# Side-chain changes in a minibinder against integration host factor subunit beta

The target was integration host factor subunit beta from Curvibacter.

Target sequence: MNRSDLINQLANRFNEIDKKDTELAVRLIFDEMANALVKGRRIEIRNFGILQARTRPSTTYRNPRTGEKLKRRSTRSIRFKEGKELRSRMAGGNSGGFACRES

Starting binder: MSVKERIAELFAKLESGMSIEEFISSLAKILVEFFKEKGIDISEESVKEFVSTIFSFMRYVMKSSGDKELKKIFNEEYGSPLN

Folding the sequences together gives this model.
Amino acid sequence: MNRSDLINQLANRFNEIDKKDTELAVRLIFDEMANALVKGRRIEIRNFGILQARTRPSTTYRNPRTGEKLKRRSTRSIRFKEGKELRSRMAGGNSGGFACRES
Amino acid sequence: MSVKERIAELFAKLESGMSIEEFISSLAKILVEFFKEKGIDISEESVKEFVSTIFSFMRYVMKSSGDKELKKIFNEEYGSPLN
Repeated sequence: MNRSDLINQLANRFNEIDKKDTELAVRLIFDEMANALVKGRRIEIRNFGILQARTRPSTTYRNPRTGEKLKRRSTRSIRFKEGKELRSRMAGGNSGGFACRES
Repeated sequence: MSVKERIAELFAKLESGMSIEEFISSLAKILVEFFKEKGIDISEESVKEFVSTIFSFMRYVMKSSGDKELKKIFNEEYGSPLN
């Protein structure tokens, strides 16, 4: 599923809005989100998750076969950490120990 | 203040703590004005569903595909990716 699929689903579901204006609205939201992330802002929304851009600095490492020094380029990626997913235990293992307060 | 600027301000406010429900409500109010400018008469409640669908899709994509699909979504229309 991609951005075009999202736009098509929205335009079909909300027929008051044509496909062109649906696309403009979606683009507007994503553009401003990307701008915030590029500026180094942390997008944190409770009960949704956290989005943050991460910059991986340039590093030097050695090729283990040749011993040649190589340089890995600096990269940027966007990370998502889901809010409450890790605390929701679907299978009720009580191995955690501390969460079983009976009070 | 333009719609674009209001959305940017909303994203800046997230640092002060906002629930997904508050965020959707706030963004929906802004988008109602965006659609009204285009002559589109749509209820705030419908726009809330519109926004909710977008963010549910984003959450689904990020859980299923990780950083690769998120980067694709953000880079597809922006020209110069930060890679």

All structures were computer models, and every effect on binding was predicted from them rather than measured.

Design 1. The model indicated that K38->M and L82->I in the binder left the interface about as strong as before. In helix 2, M38 still lay against target D21 but, being uncharged, lost the lysine's salt bridge. In the terminal loop, I82 reached target V38, where leucine had made no steady contact. Either both effects were small or they cancelled. The starting binder remained the incumbent.

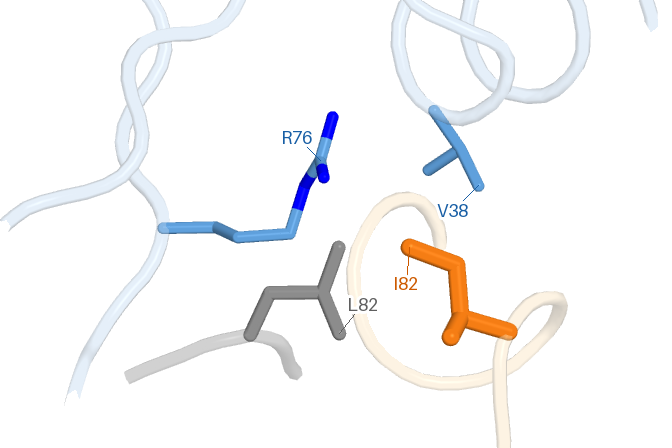
L82->I near target V38 and R76, with the old binder laid onto the new pose; in the close-ups, old side chains are gray, new ones orange and target residues blue. Here and below, any dashes link polar atoms that lie close in one sampled model; some don't hold up in repeat predictions, and the text doesn't count them.

Design 2. With F55->K and M58->Q, the binder was expected to hold the target less avidly. From helix 3, F55 had rested on target I29, M33 and F48, and M58 on F30 and M33. Both replacements touched only F48. Polar side chains probably suited this hydrophobic patch poorly, although their separate costs were unknown. The changes were discarded.

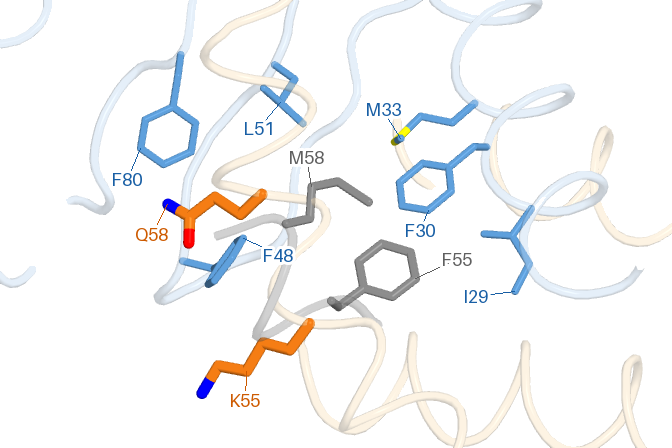
F55->K and M58->Q among target I29, F30, M33 and F48.

Design 3. Set against the incumbent, the Y78->V variant was indistinguishable in predicted binding. The loop tyrosine had touched target A34 and hydrogen-bonded to the backbone of F30. Valine, short and lacking a hydroxyl, made no steady contact, so these interactions apparently contributed little at this stage. The incumbent stood.

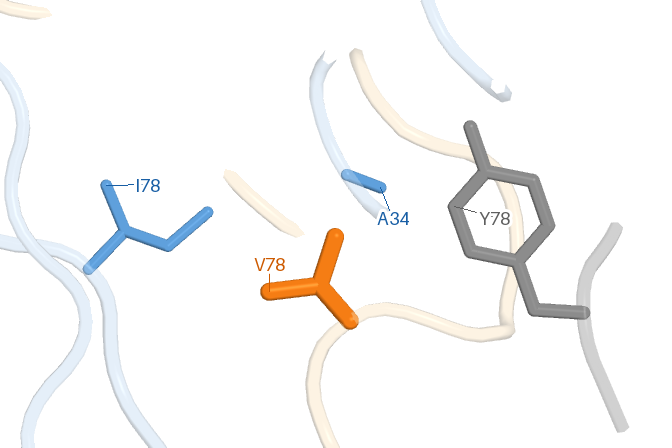
Y78->V near target A34 and I78, with the old binder laid onto the new pose.

Design 4. Once F50->Y was in the sequence, computed affinity was essentially unchanged. The ring, in helix 3, stayed among target L10, F14, I17 and T22, losing A25 while its new hydroxyl bonded to T22. That polar partner may have offset the cost of placing a hydroxyl in mostly nonpolar surroundings. F50 was retained.

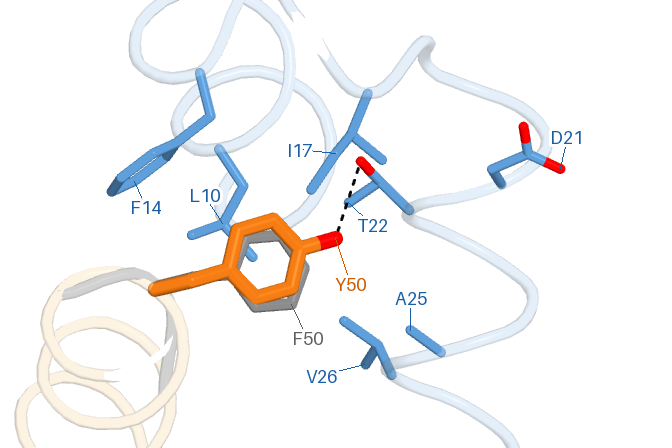
F50->Y amid target L10, F14, I17, T22 and A25.

Design 5. According to the model, F23->I and I40->V preserved the strength of the interface. In helix 2, I23 met target I45 as phenylalanine had, suggesting that this contact needed no aromatic ring. The shorter V40, in the following loop, kept target E16 but no longer reached I17 or D21. Neither change was adopted.

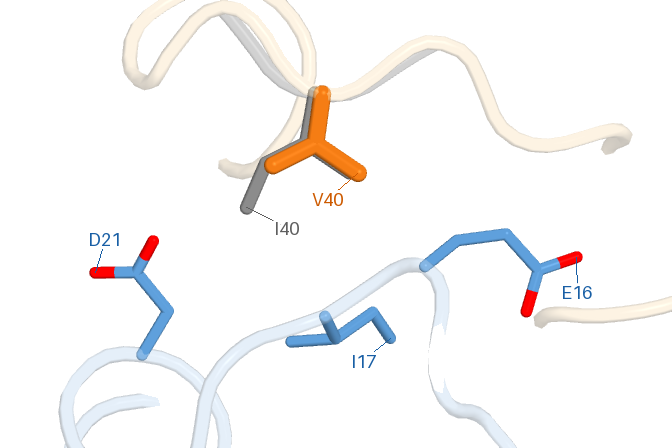
I40->V beside target E16, I17 and D21.

Design 6. The prediction for M18->L was that the binder would hold the target much as before. This loop residue hydrogen-bonded to target R46 from backbone to backbone, which leucine did equally well. A main-chain contact can be indifferent to the side chain attached. M18 stayed.

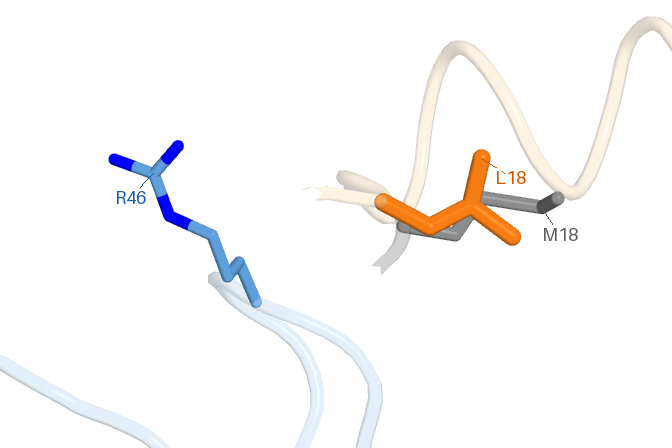
M18->L next to target R46.

Design 7. The variant bearing T53->L and E77->I matched the incumbent in modelled binding. In helix 3, L53 kept target L10 and traded threonine's hydrogen bond to R13 for nonpolar contact with that residue. Loop residue E77 had only grazed target R3, whereas I77 lay against R3, F30 and D31. The added contact brought no net benefit, and the pair was set aside.

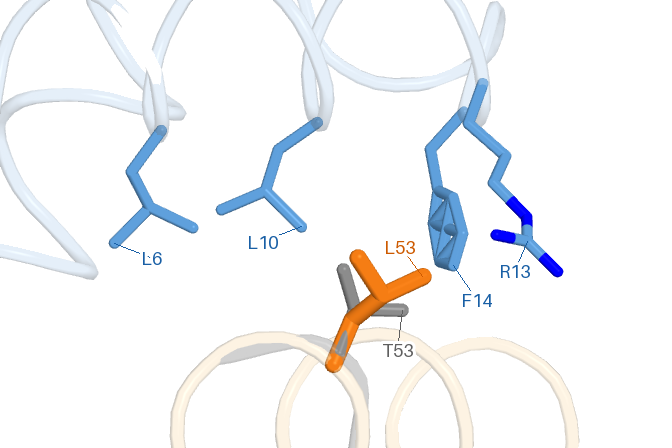
T53->L near target L10 and R13.

Design 8. With S46->I and D67->Q in place, predicted affinity stayed level. Helix 3 residue 46 touched target F14 as either serine or isoleucine. In helix 4, Q67 remained against target R79, but the salt bridge gave way to a hydrogen bond with the backbone of F80, perhaps a roughly even exchange. The incumbent was unchanged.

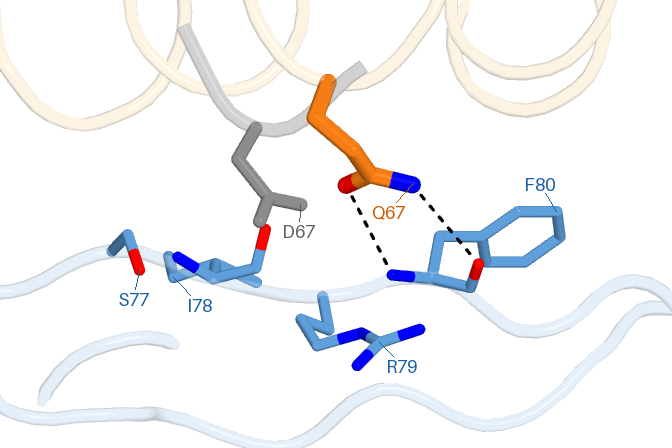
D67->Q beside target R79 and F80.

Design 9. In the model, F74->I and P81->Y strengthened the interface. I74, in helix 4, kept the phenylalanine's contacts with target F30, M33, A34 and I78, and its backbone gained a hydrogen bond to R3. Loop residue Y81 only brushed target V38 and R76, where proline had made no steady contact. Nearby, binder K71 reached target I78 as L70 left it, and binder E76 met R3. This suggested a favorable resettling of the binder's C-terminal region, attributable to neither change alone. The design became the incumbent.

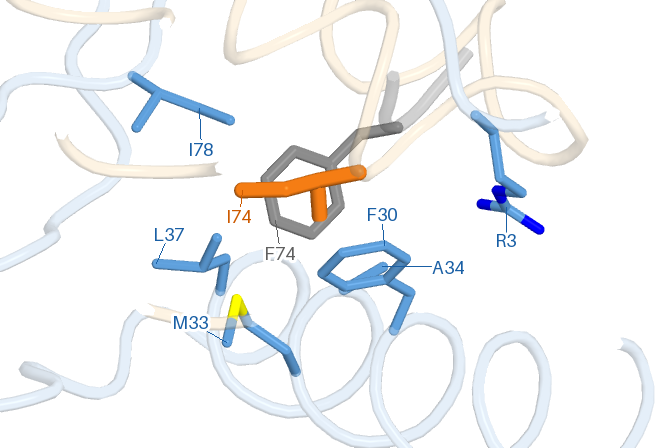
F74->I among target R3, F30, M33, A34 and I78.

Design 10. Carrying E49->S, the binder was expected to bind just as avidly. In the incumbent, this helix 3 glutamate touched target F14 but no longer formed its original salt bridge with R13. Serine kept the F14 contact, so the charge seemed dispensable. The change was not carried forward.

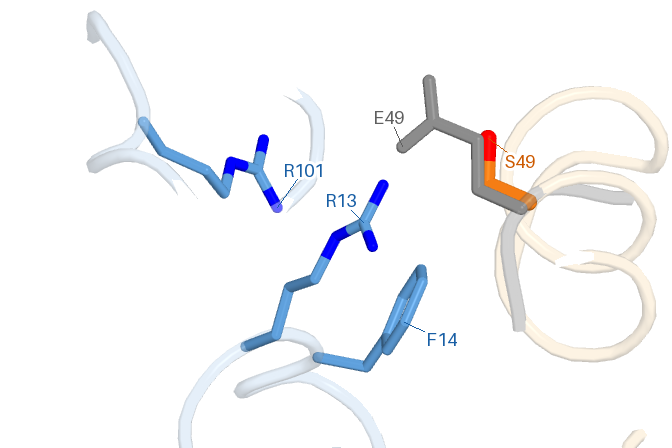
E49->S near target R13 and F14.

Design 11. Compared with the incumbent, the E77->R variant was superior in predicted binding. The loop glutamate had paired with target R27 but also sat close to the like charge of D31. Arginine gave up the former pairing and formed a salt bridge with D31, probably turning a repulsion into an attraction. Isoleucine had also removed the charge in design 7 without a gain, though on an earlier background and with a second change. Neighboring contacts shifted too, with binder F57 reaching target F30. This design became the incumbent.

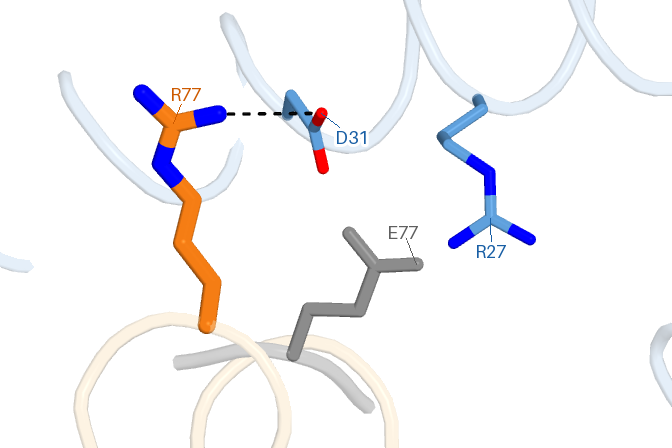
E77->R near target R27 and D31.

Design 12. After K63->L and Y78->L were introduced, computed affinity was lower. In helix 3, L63 still touched target E82 but could not form a salt bridge. Y78 had by then settled against target A34, N35 and V38, with a hydrogen bond to N35, whereas L78 merely skimmed A34 and V38. The tolerance of valine in design 3 cast suspicion on the lost charge at 63, but the tyrosine's contacts had since changed, so either loss could have mattered. Both changes were rejected.

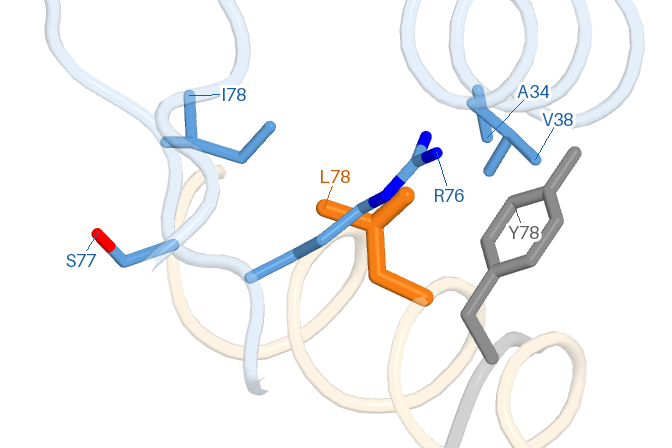
Y78->L near target A34 and V38, with the old binder laid onto the new pose.

Design 13. The model indicated that L27->F, L31->Y and Y60->F greatly weakened the interface. In helix 2, L27 had rested on target I29 and L31 had scarcely reached it, while Y60 in helix 3 had grazed target M1. The variant could not be placed reliably on the target, so no new contacts could be read. Aromatic rings may have crowded the space around I29 or disturbed the binder's own core, but no single change could be blamed. The incumbent stood.

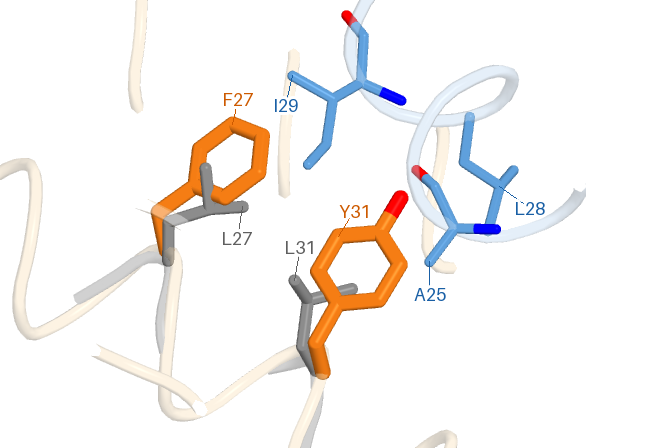
L27->F and L31->Y near target A25, L28 and I29, with the variant laid onto the earlier design's pose.

Design 14. With I40->F and M62->V, the binder was predicted to grip the target about as firmly as before. Loop residue F40 kept target I17 and D21 and exchanged E16 for D18. In helix 3, the shorter V62 kept target F80 but lost L51. Together with design 5, this suggested that position 40 accepted hydrophobic residues of varied size. Neither change was kept.

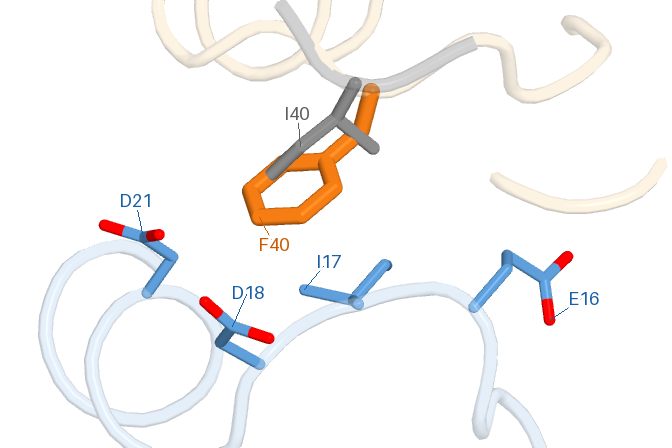
I40->F beside target E16, I17, D18 and D21.

Design 15. The variant combining I7->V, M62->A and K63->R surpassed the incumbent in modelled binding. V7, in helix 1, retained target L28 and E32. A62 kept target F80 and lost L51, while R63 preserved the salt bridge to E82 without lysine's additional packing. Elsewhere, binder I54, Y60 and D67 gained target L6, M1 and R79, respectively, but they had also done so in design 14 without benefit. The contacts thus did not explain the improvement. All three changes passed into the new incumbent.

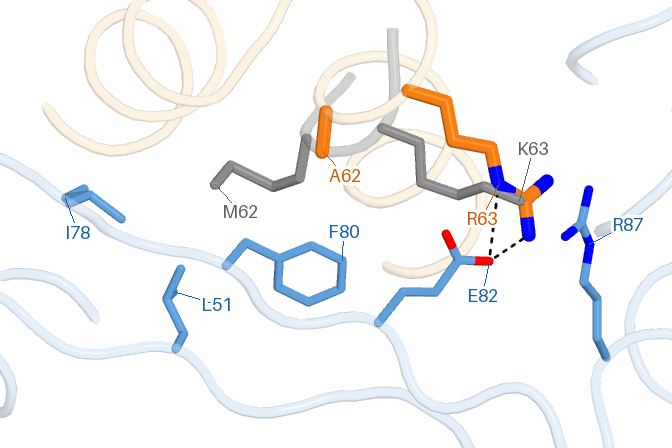
M62->A and K63->R near target L51, F80 and E82.

Design 16. Once K4->R was made, predicted affinity was no different. In helix 1, arginine kept the lysine's contacts with target L28 and E32 and added a salt bridge to E32. Such bridges often yield little when water competes for both charges, which may have applied here. K4 was retained.

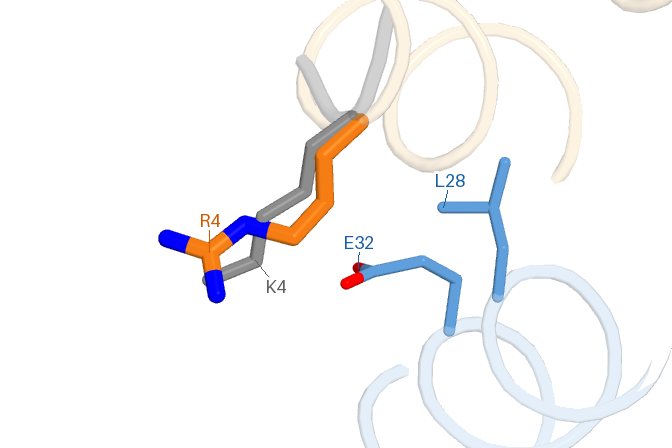
K4->R beside target L28 and E32.

Design 17. By the model's account, E21->L neither strengthened nor weakened the interface. Neither side chain at this helix 2 position made steady contact with the target, so the added hydrophobic surface apparently found no partner. The incumbent stayed.

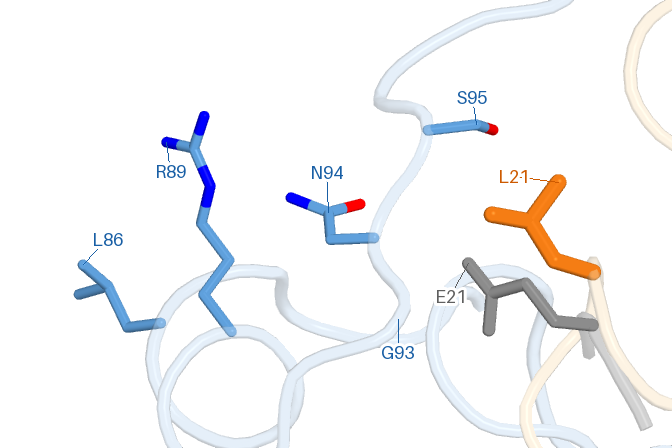
E21->L with target L86, R89 and S95 in view.

Design 15 was the best overall, carrying I7->V, M62->A, K63->R, F74->I, E77->R and P81->Y. Its interface was modelled with confidence, and its predicted binding was far better than that of the starting binder.

Final binder: MSVKERVAELFAKLESGMSIEEFISSLAKILVEFFKEKGIDISEESVKEFVSTIFSFMRYVARSSGDKELKKIINERYGSYLN

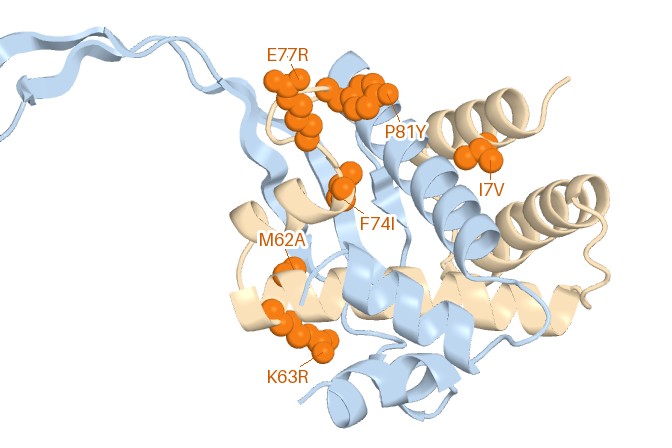
The whole final complex, with the target pale blue, the binder pale orange and side chains differing from the start as orange spheres.

The predictions favored a binder that covered the target's hydrophobic surface with nonpolar side chains. Binder F55 and M58 lay on the patch formed by target I29, F30, M33 and F48, with I74 nearby on M33 and A34. Binder F50 and I54 covered the region around target L10, where position 50 also accepted tyrosine. Binder F11, L14, I20 and F23 met target I43 or I45, supported by backbone hydrogen bonds along target R42 to R46, although of these only F23 was varied.

Among charges, the predictions favored a basic residue at binder 63, facing target E82, and arginine over glutamate at 77, near target D31. The latter salt bridge was not a steady contact in the final model, so relief of repulsion may have been the more lasting benefit. Salt bridges from binder 4, 38 and 67 appeared to matter little, and alanine sufficed at 62.

The combinations to avoid, by these predictions, were polar residues at binder 55 and 58, leucines at both 63 and 78, and above all aromatic residues at 27 and 31 together with phenylalanine at 60.